# Design review: an antibody Fv against a Lachnospiraceae HPr family phosphocarrier protein

Target sequence: MKKESIEILAPEGLHARPAGVIVKEAAKFASEIKLAKGAKEVNAKKLISVLSLGAKKGEVVVLTVEGADEDAAFDKIKTLILEAE

Starting Fv, numbered sequentially along each chain: VH: DVQLQESGPSLVKPSQTLSLTCSVTGDSIDEDTWSWIRKFPGNRLEYMGFVDPLGKTYYNPSLKSRISITRDTSKNQYYLDLNSVTTEDTATYYCANYNDDYWGQGTLVTVSA VL: DIVLTQSPATLSVTPGNSVSLSCRASQSVRKYLHWYQQKSHESPRLLIKYANELDSGIPSRFSGSGSGTDFTLSINSVETEDFGMYFCQQISNRYDTFGGGTKLEIK

The predicted pose of the binder on its target:
């Protein structure tokens, strides 16, 4: 299991475009992939769930990845979150 | 397989509202983001706007307050309303998925007196 | 608005030769640029996503390069089925915009 706190740098947060990119890439991995903000934790493979976090610039999300391909999945999704615009 | 189909009038008079329907089959519209794009005579493409799974909309600023995108999840349809049309709104209108590569066949709408 | 300028407007090529199509953005879009193909009476078809990622089912003779403001779509050994319109689209913000297109036609 890999777990890390990541600050949202995207000026408009995880809006429909970066959320869609994250969800589409996350679906390619067998690992369970979760994003949390505060007490709310969601499946990162579901677009409505990721958007419902309402993650905004400057807020911190916790990425949790667990599975056979967790190293590759974690690295890819973390990069997408950090590169989001 | 996901399929999108535009429907609505092929002729609209200036100053009226252009109203189009996109019918989606093979997937539920309430879990994705759905958009409208148009192609003018001369092959110029314009992105018009979208509605996300939370029901939030985003519109191309060039269309200002003329555009409205709505959805009816019980019918698995989403809609375009474009107010106060002119002949410059004559185009082929496409519905499309915002994050995947699914496009409708397109429907030509002519704005003419 | 981010303006995308495609050049040339028309490109004539003999099948078997290679071509490059240009898309220049008025400001940086980083890697957030897609390429589409559109043939007569068809809907646009996504070829390249995020500047250089080939979409599923697209022949490997298509490739994309560039970042920031200057982007290139390359077609190695053009086939007769490749003739048509090519558009770039930027997706770097909520103001998605398209280039004016390049028509690829038989020489």
């Amino acid at each position: 299991m890999k777990k890390e706190s990541i600050e949202i740098l995207a000026p408009e947060g995880l809006h429909a475009r970066p959320a869609g990119v994250i969800v589409k890439e996350a679906a390619k991995f067998a690992s369970e992939i979760k994003l949390a903000k505060g007490a709310k934790e969601v499946n990162a493979k579901k677009l409505i769930s990721v958007l419902s976090l309402g993650a905004k610039k400057g807020e911190v999300v916790v990425l949790t990845v667990e599975g056979a391909d967790e190293d590759a999945a974690f690295d890819k999704i973390k990069t997408l979150i950090l590169e989001a615009e | 397989d996901v399929q999108l189909q535009e429907s609505g009038p092929s002729l609209v008079k200036p100053s009226q509202t252009l109203s189009l329907t996109c019918s989606v089959t093979g997937d539920s519209i309430d879990e994705d983001t759905w958009s409208w794009i148009r192609k003018f005579p001369g092959n110029r493409l314009e992105y018009m706007g979208f509605v996300d799974p939370l029901g939030k909309t985003y519109y191309n600023p060039s269309l200002k307050s003329r555009i409205s995108i709505t959805r009816d999840t019980s019918k698995n349809q989403y809609y375009l309303d474009l107010n106060s049309v002119t002949t410059e709104d004559t185009a082929t209108y496409y519905c499309a998925n915002y994050n995947d590569d699914y496009w409708g066949q397109g429907t030509l709408v002519t704005v003419s007196a | 608005d981010i303006v995308l300028t495609q050049s040339p407007a028309t490109l004539s090529v003999t099948p078997g030769n290679s071509v490059s199509l240009s898309c220049r953005a008025s400001q940086s879009v980083r890697k957030y640029l897609h390429w589409y193909q559109q043939k007569s009476h068809e809907s646009p078809r996504l070829l390249i996503k995020y500047a250089n990622e080939l979409d599923s089912g697209i022949p490997s003779r298509f490739s994309g390069s560039g970042s920031g403001t200057d982007f290139t779509l390359s077609i190695n050994s053009v086939e007769t089925e490749d003739f048509g319109m090519y558009f770039c689209q930027q997706i770097s913000n909520r103001y998605d915009t398209f280039g004016g297109g390049t028509k690829l036609e038989i020489k």

All structures and binding outcomes here were computed by a model, and none was measured.

## Trial 1

Heavy-chain P53->K with light-chain I91->D gave a far poorer predicted binder than the starting design. P53, in CDR-H2, had nestled against target L47, I48 and L51, and I91, in CDR-L3, against target R17. The variant could not be placed reliably. Putting charges at these packing sites may have cost too much in desolvation.

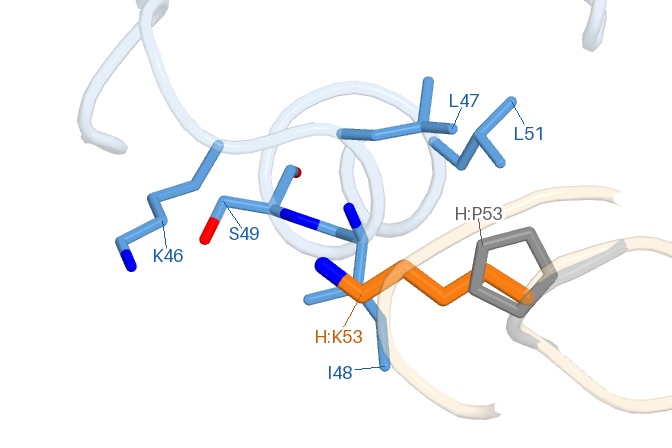
Heavy-chain P53->K overlaid on the earlier pose near target L47, I48 and L51, with the old side chain gray, the new one orange and target residues blue. Each close-up shows one of several predicted models, with close polar atoms joined by dashes; the description keeps to bonds found in a majority of the models.

## Trial 2

With heavy-chain P53->L and L54->I, computed binding went down sharply. Both original residues had touched target I48 and L51, and no dependable pose emerged without them. Since the replacements were also nonpolar, this patch probably depended on side-chain shape or on proline's stiffening of the loop.

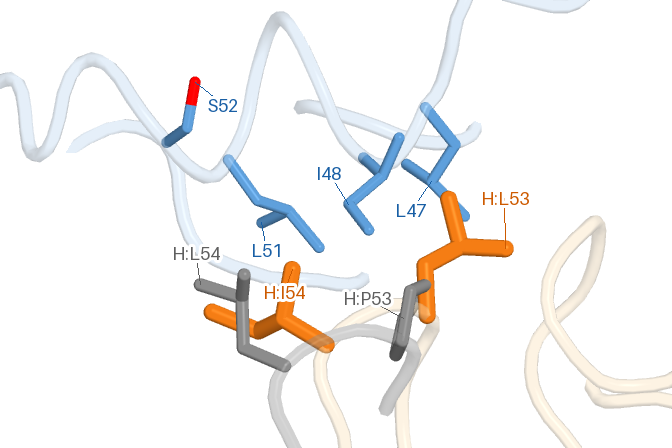
Heavy-chain P53->L and L54->I overlaid on the earlier pose, beside target L47, I48, L51 and S52.

## Trial 3

Heavy-chain L54->S and Y98->L made a much poorer predicted binder. Y98, in CDR-H3, had lain against target A16 and R17 and hydrogen-bonded to R17. Leucine lacked its ring and hydroxyl, while serine offered little to cover target I48 and L51. Either loss could have mattered, and the variant's placement was uncertain.

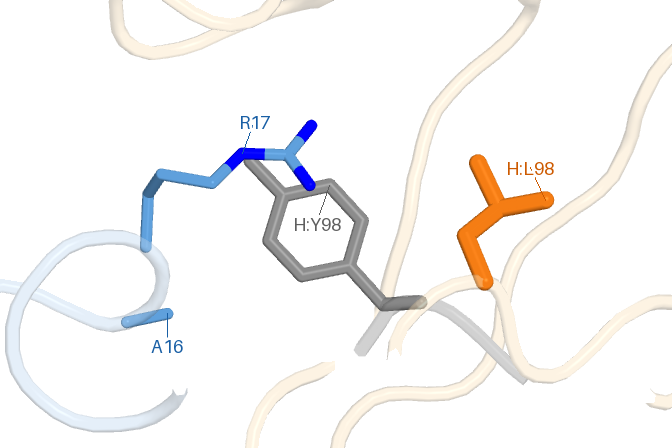
Heavy-chain Y98->L overlaid on the earlier pose, beside target A16 and R17.

## Trial 4

Computed binding went up with heavy-chain D101->S and light-chain Y32->S, and this variant became the current lead. Position 101, in CDR-H3, made no lasting target contact in either form. Y32, in CDR-L1, had hydrogen-bonded to the target's E83 backbone and rested on E85, which serine only grazed. Light-chain R94 also lost its packing against target E12. These contacts did not explain the gain.

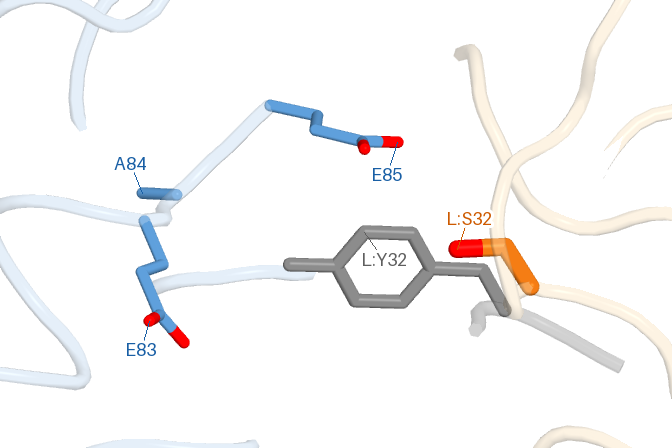
Light-chain Y32->S beside target E83, A84 and E85.

## Trial 5

Heavy-chain N99->D plus light-chain R94->I was a poorer predicted binder than the current lead. In CDR-H3, position 99 traded a hydrogen bond to the target's A16 backbone for a salt bridge with K24, while heavy-chain D100 lost its own bridge to that lysine. In CDR-L3, isoleucine gave up R94's salt bridge to target E12 and scarcely reached H15. The new charge pair apparently did not repay those losses.

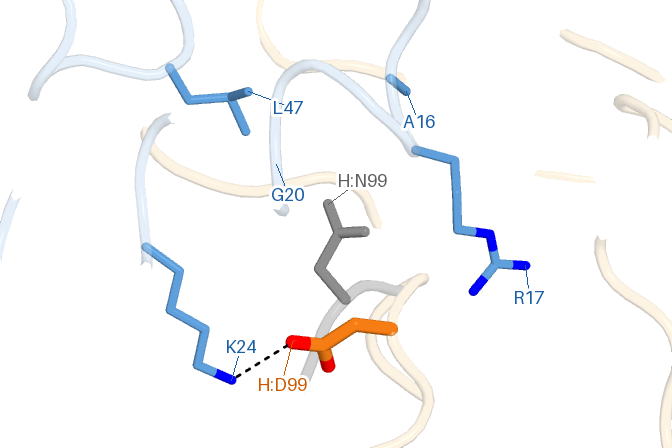
Heavy-chain N99->D near target A16, G20 and K24.

## Trial 6

Swapping heavy-chain Y98->F and light-chain D96->S sent computed binding far down. Both original residues had held target R17, Y98 through hydrogen bonds and D96, in CDR-L3, through a salt bridge. No trustworthy pose remained, plausibly because the arginine lost hydroxyl and carboxylate partners together.

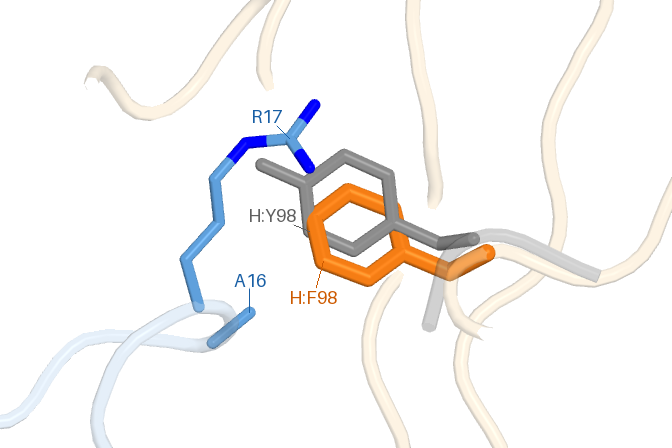
Heavy-chain Y98->F beside target A16 and R17.

## Trial 7

Heavy-chain Y98->T and light-chain S32->R yielded a poorer predicted binder. Threonine still touched target R17 but lost the hydrogen bonds to it and the contact with A16, and light-chain R94 lost its bridge to target E12. R32 settled against target E85, and heavy-chain F50 and D52 gained contact with target R17 and A16, respectively. Added packing seemed a weak substitute for the polar bonds.

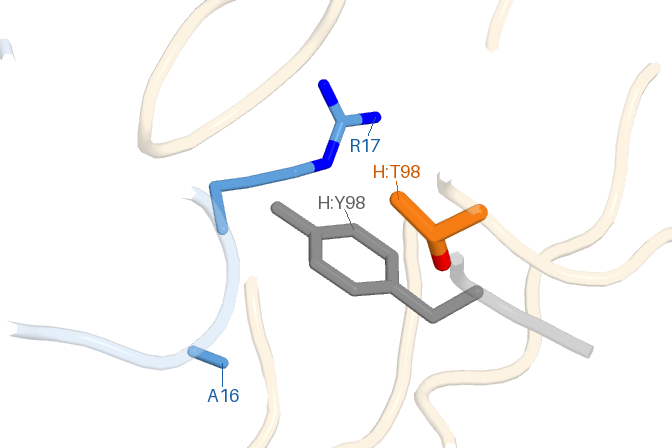
Heavy-chain Y98->T beside target A16 and R17.

## Trial 8

After heavy-chain F50->R and light-chain R30->G, computed binding went down steeply. F50, in CDR-H2, had covered target A16, whereas arginine found no stable partner. R30, in CDR-L1, had formed a salt bridge with target E85, which glycine merely brushed. A nonpolar contact and a charge pair vanished together, so their costs could not be separated.

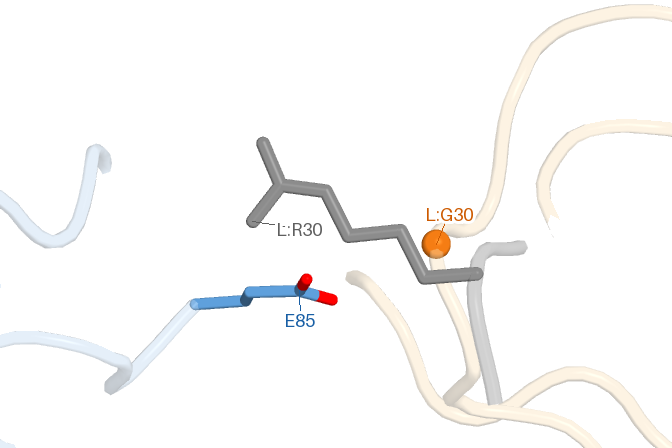
Light-chain R30->G beside target E85.

## Trial 9

The variant with heavy-chain N99->S and light-chain S92->Y was a far poorer predicted binder. N99's hydrogen bond to the target's A16 backbone disappeared, as did neighboring Y98's backbone hydrogen bond to target R17. Light-chain Y92, in CDR-L3, gained packing against target E85, and light-chain Y50 against V21. Loosening CDR-H3 may have outweighed both additions.

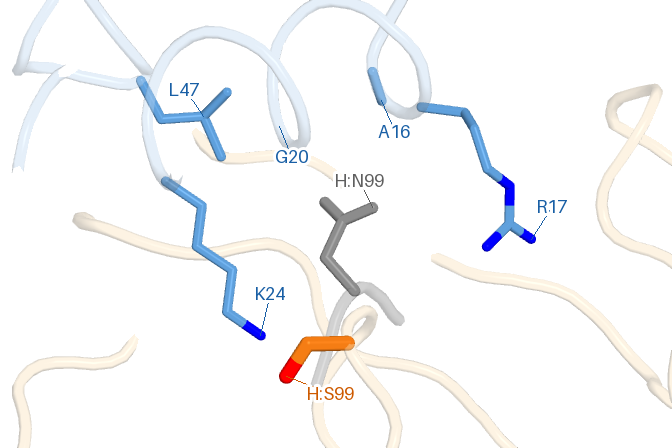
Heavy-chain N99->S near target A16, R17 and K24.

## Trial 10

Heavy-chain N99->H and D100->S drove computed binding down by a wide margin. The original pair had tied CDR-H3 to the target's A16 backbone and K24. Histidine may have been too bulky, and serine could not replace the salt bridge, though there was no reliable pose to check either idea against.

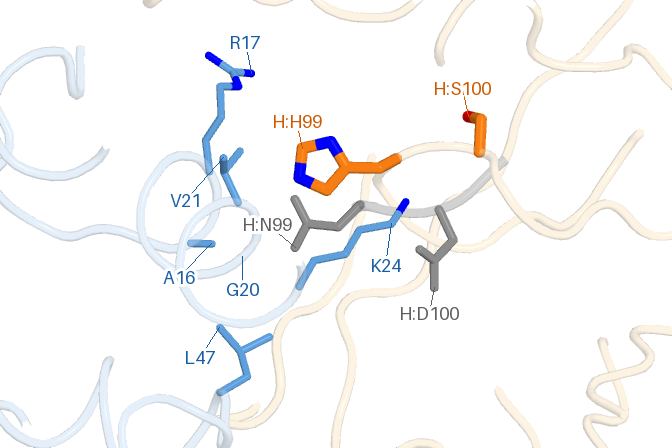
Heavy-chain N99->H and D100->S near target A16, G20, V21 and K24.

## Trial 11

Pairing heavy-chain Y98->F with D100->N produced a much poorer predicted binder. Phenylalanine kept the packing against target A16 and R17 but not the hydrogen bonds, and asparagine let go of target K24. Both swaps roughly preserved shape, suggesting that the hydroxyl, the negative charge or both mattered.

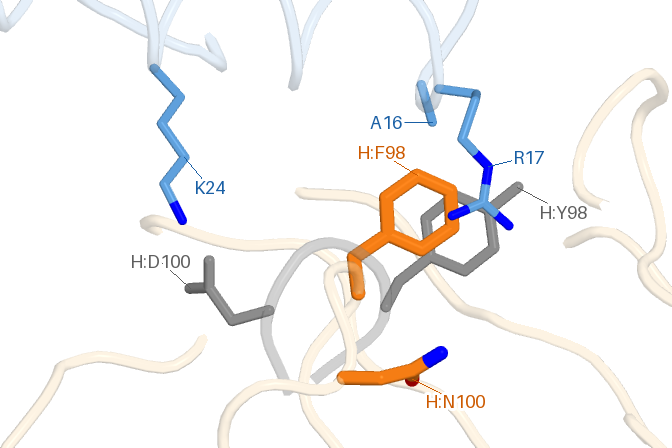
Heavy-chain Y98->F and D100->N beside target A16, R17 and K24.

## Trial 12

Computed binding went far down with heavy-chain P53->L and Y98->E. The swaps removed the proline from target L47, I48 and L51 and the aromatic ring from A16 and R17, leaving no convincing pose. Glutamate could in principle have paired with R17, but any such attraction was apparently insufficient.

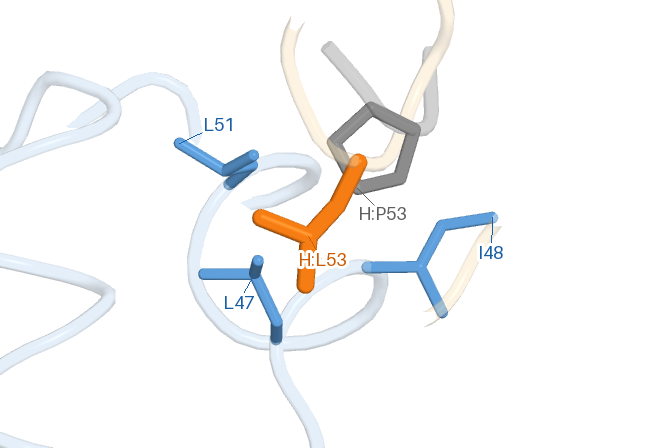
Heavy-chain P53->L overlaid on the earlier pose, beside target L47, I48 and L51.

## Trial 13

Light-chain S32->H and Y50->L resulted in a poorer predicted binder. Histidine restored the contacts that Y32 had made with target E83 and E85, and light-chain R30 also engaged E83. In CDR-L2, leucine lost Y50's faint touch on target V21. The contacts, mostly gains, did not account for the decline.

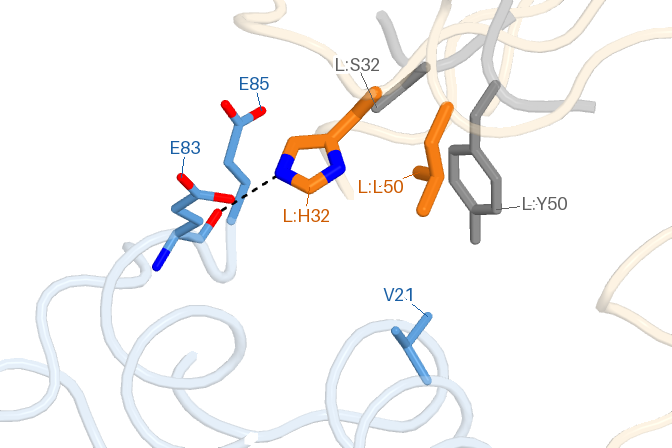
Light-chain S32->H and Y50->L near target V21, E83 and E85.

## Trial 14

Heavy-chain E31->N with light-chain S92->R gave a better predicted binder, which became the current lead. R92 formed a salt bridge with target E85, which serine had hardly reached. In CDR-H1, E31 had skimmed target K46 and L47, and asparagine skimmed only L47. Heavy-chain T33 and N99 gained packing against target A16 and G20, respectively. The new bridge was a plausible cause, although neither swap was tested alone.

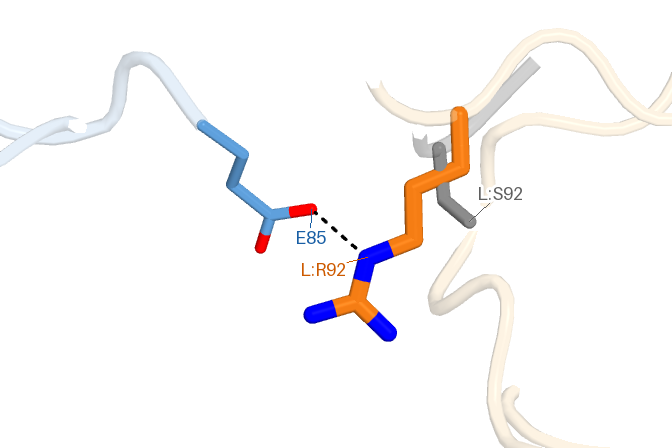
Light-chain S92->R beside target E85.

## Trial 15

Light-chain I91->R and R92->K left computed binding about the same, so the current lead stayed. Lysine preserved the bridge to target E85, suggesting that either positive residue could serve. R91 kept isoleucine's packing and backbone hydrogen bond with target R17, perhaps explaining why the nearby like charges were tolerated.

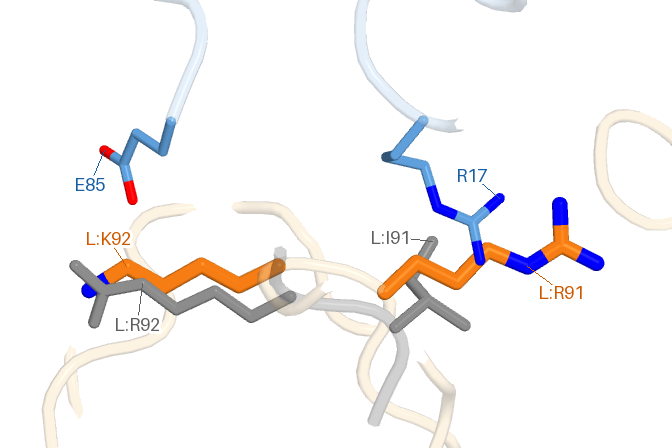
Light-chain I91->R and R92->K beside target R17 and E85.

## The resulting design

The best design came from trial 14: VH: DVQLQESGPSLVKPSQTLSLTCSVTGDSIDNDTWSWIRKFPGNRLEYMGFVDPLGKTYYNPSLKSRISITRDTSKNQYYLDLNSVTTEDTATYYCANYNDSYWGQGTLVTVSA VL: DIVLTQSPATLSVTPGNSVSLSCRASQSVRKSLHWYQQKSHESPRLLIKYANELDSGIPSRFSGSGSGTDFTLSINSVETEDFGMYFCQQIRNRYDTFGGGTKLEIK

It carried heavy-chain E31->N and D101->S and light-chain Y32->S and S92->R. It was a far better predicted binder than the start, with moderate confidence in its modelled interface.

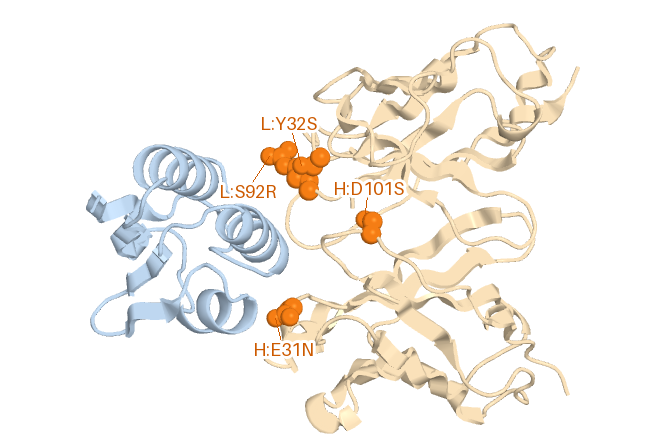
The final complex, with the target pale blue, the binder pale orange and side chains changed from the start as orange spheres.

## What this target wants from a binder

The predictions favored fitted nonpolar contacts: heavy-chain P53 and L54 on the target's L47, I48 and L51 patch, and heavy-chain F50 on A16. Around target A16, R17 and G20, they favored tyrosine at heavy-chain 98 and asparagine at 99, with light-chain 91 supplying a side chain able to lie along R17.

They also favored complementary charges: acidic light-chain D96 and heavy-chain D100 for target R17 and K24, basic light-chain R94 for target E12, and light-chain R30 plus arginine or lysine at 92 for target E85. Designs with a small serine at light-chain 32 fared best, even though larger residues touched more of the target.

Because every swap came paired with another, these preferences remained inferences. The predictions argued against replacing heavy-chain P53, disturbing heavy-chain Y98, N99 and D100 even conservatively, or giving up salt bridges and CDR-H3 hydrogen bonds for extra packing.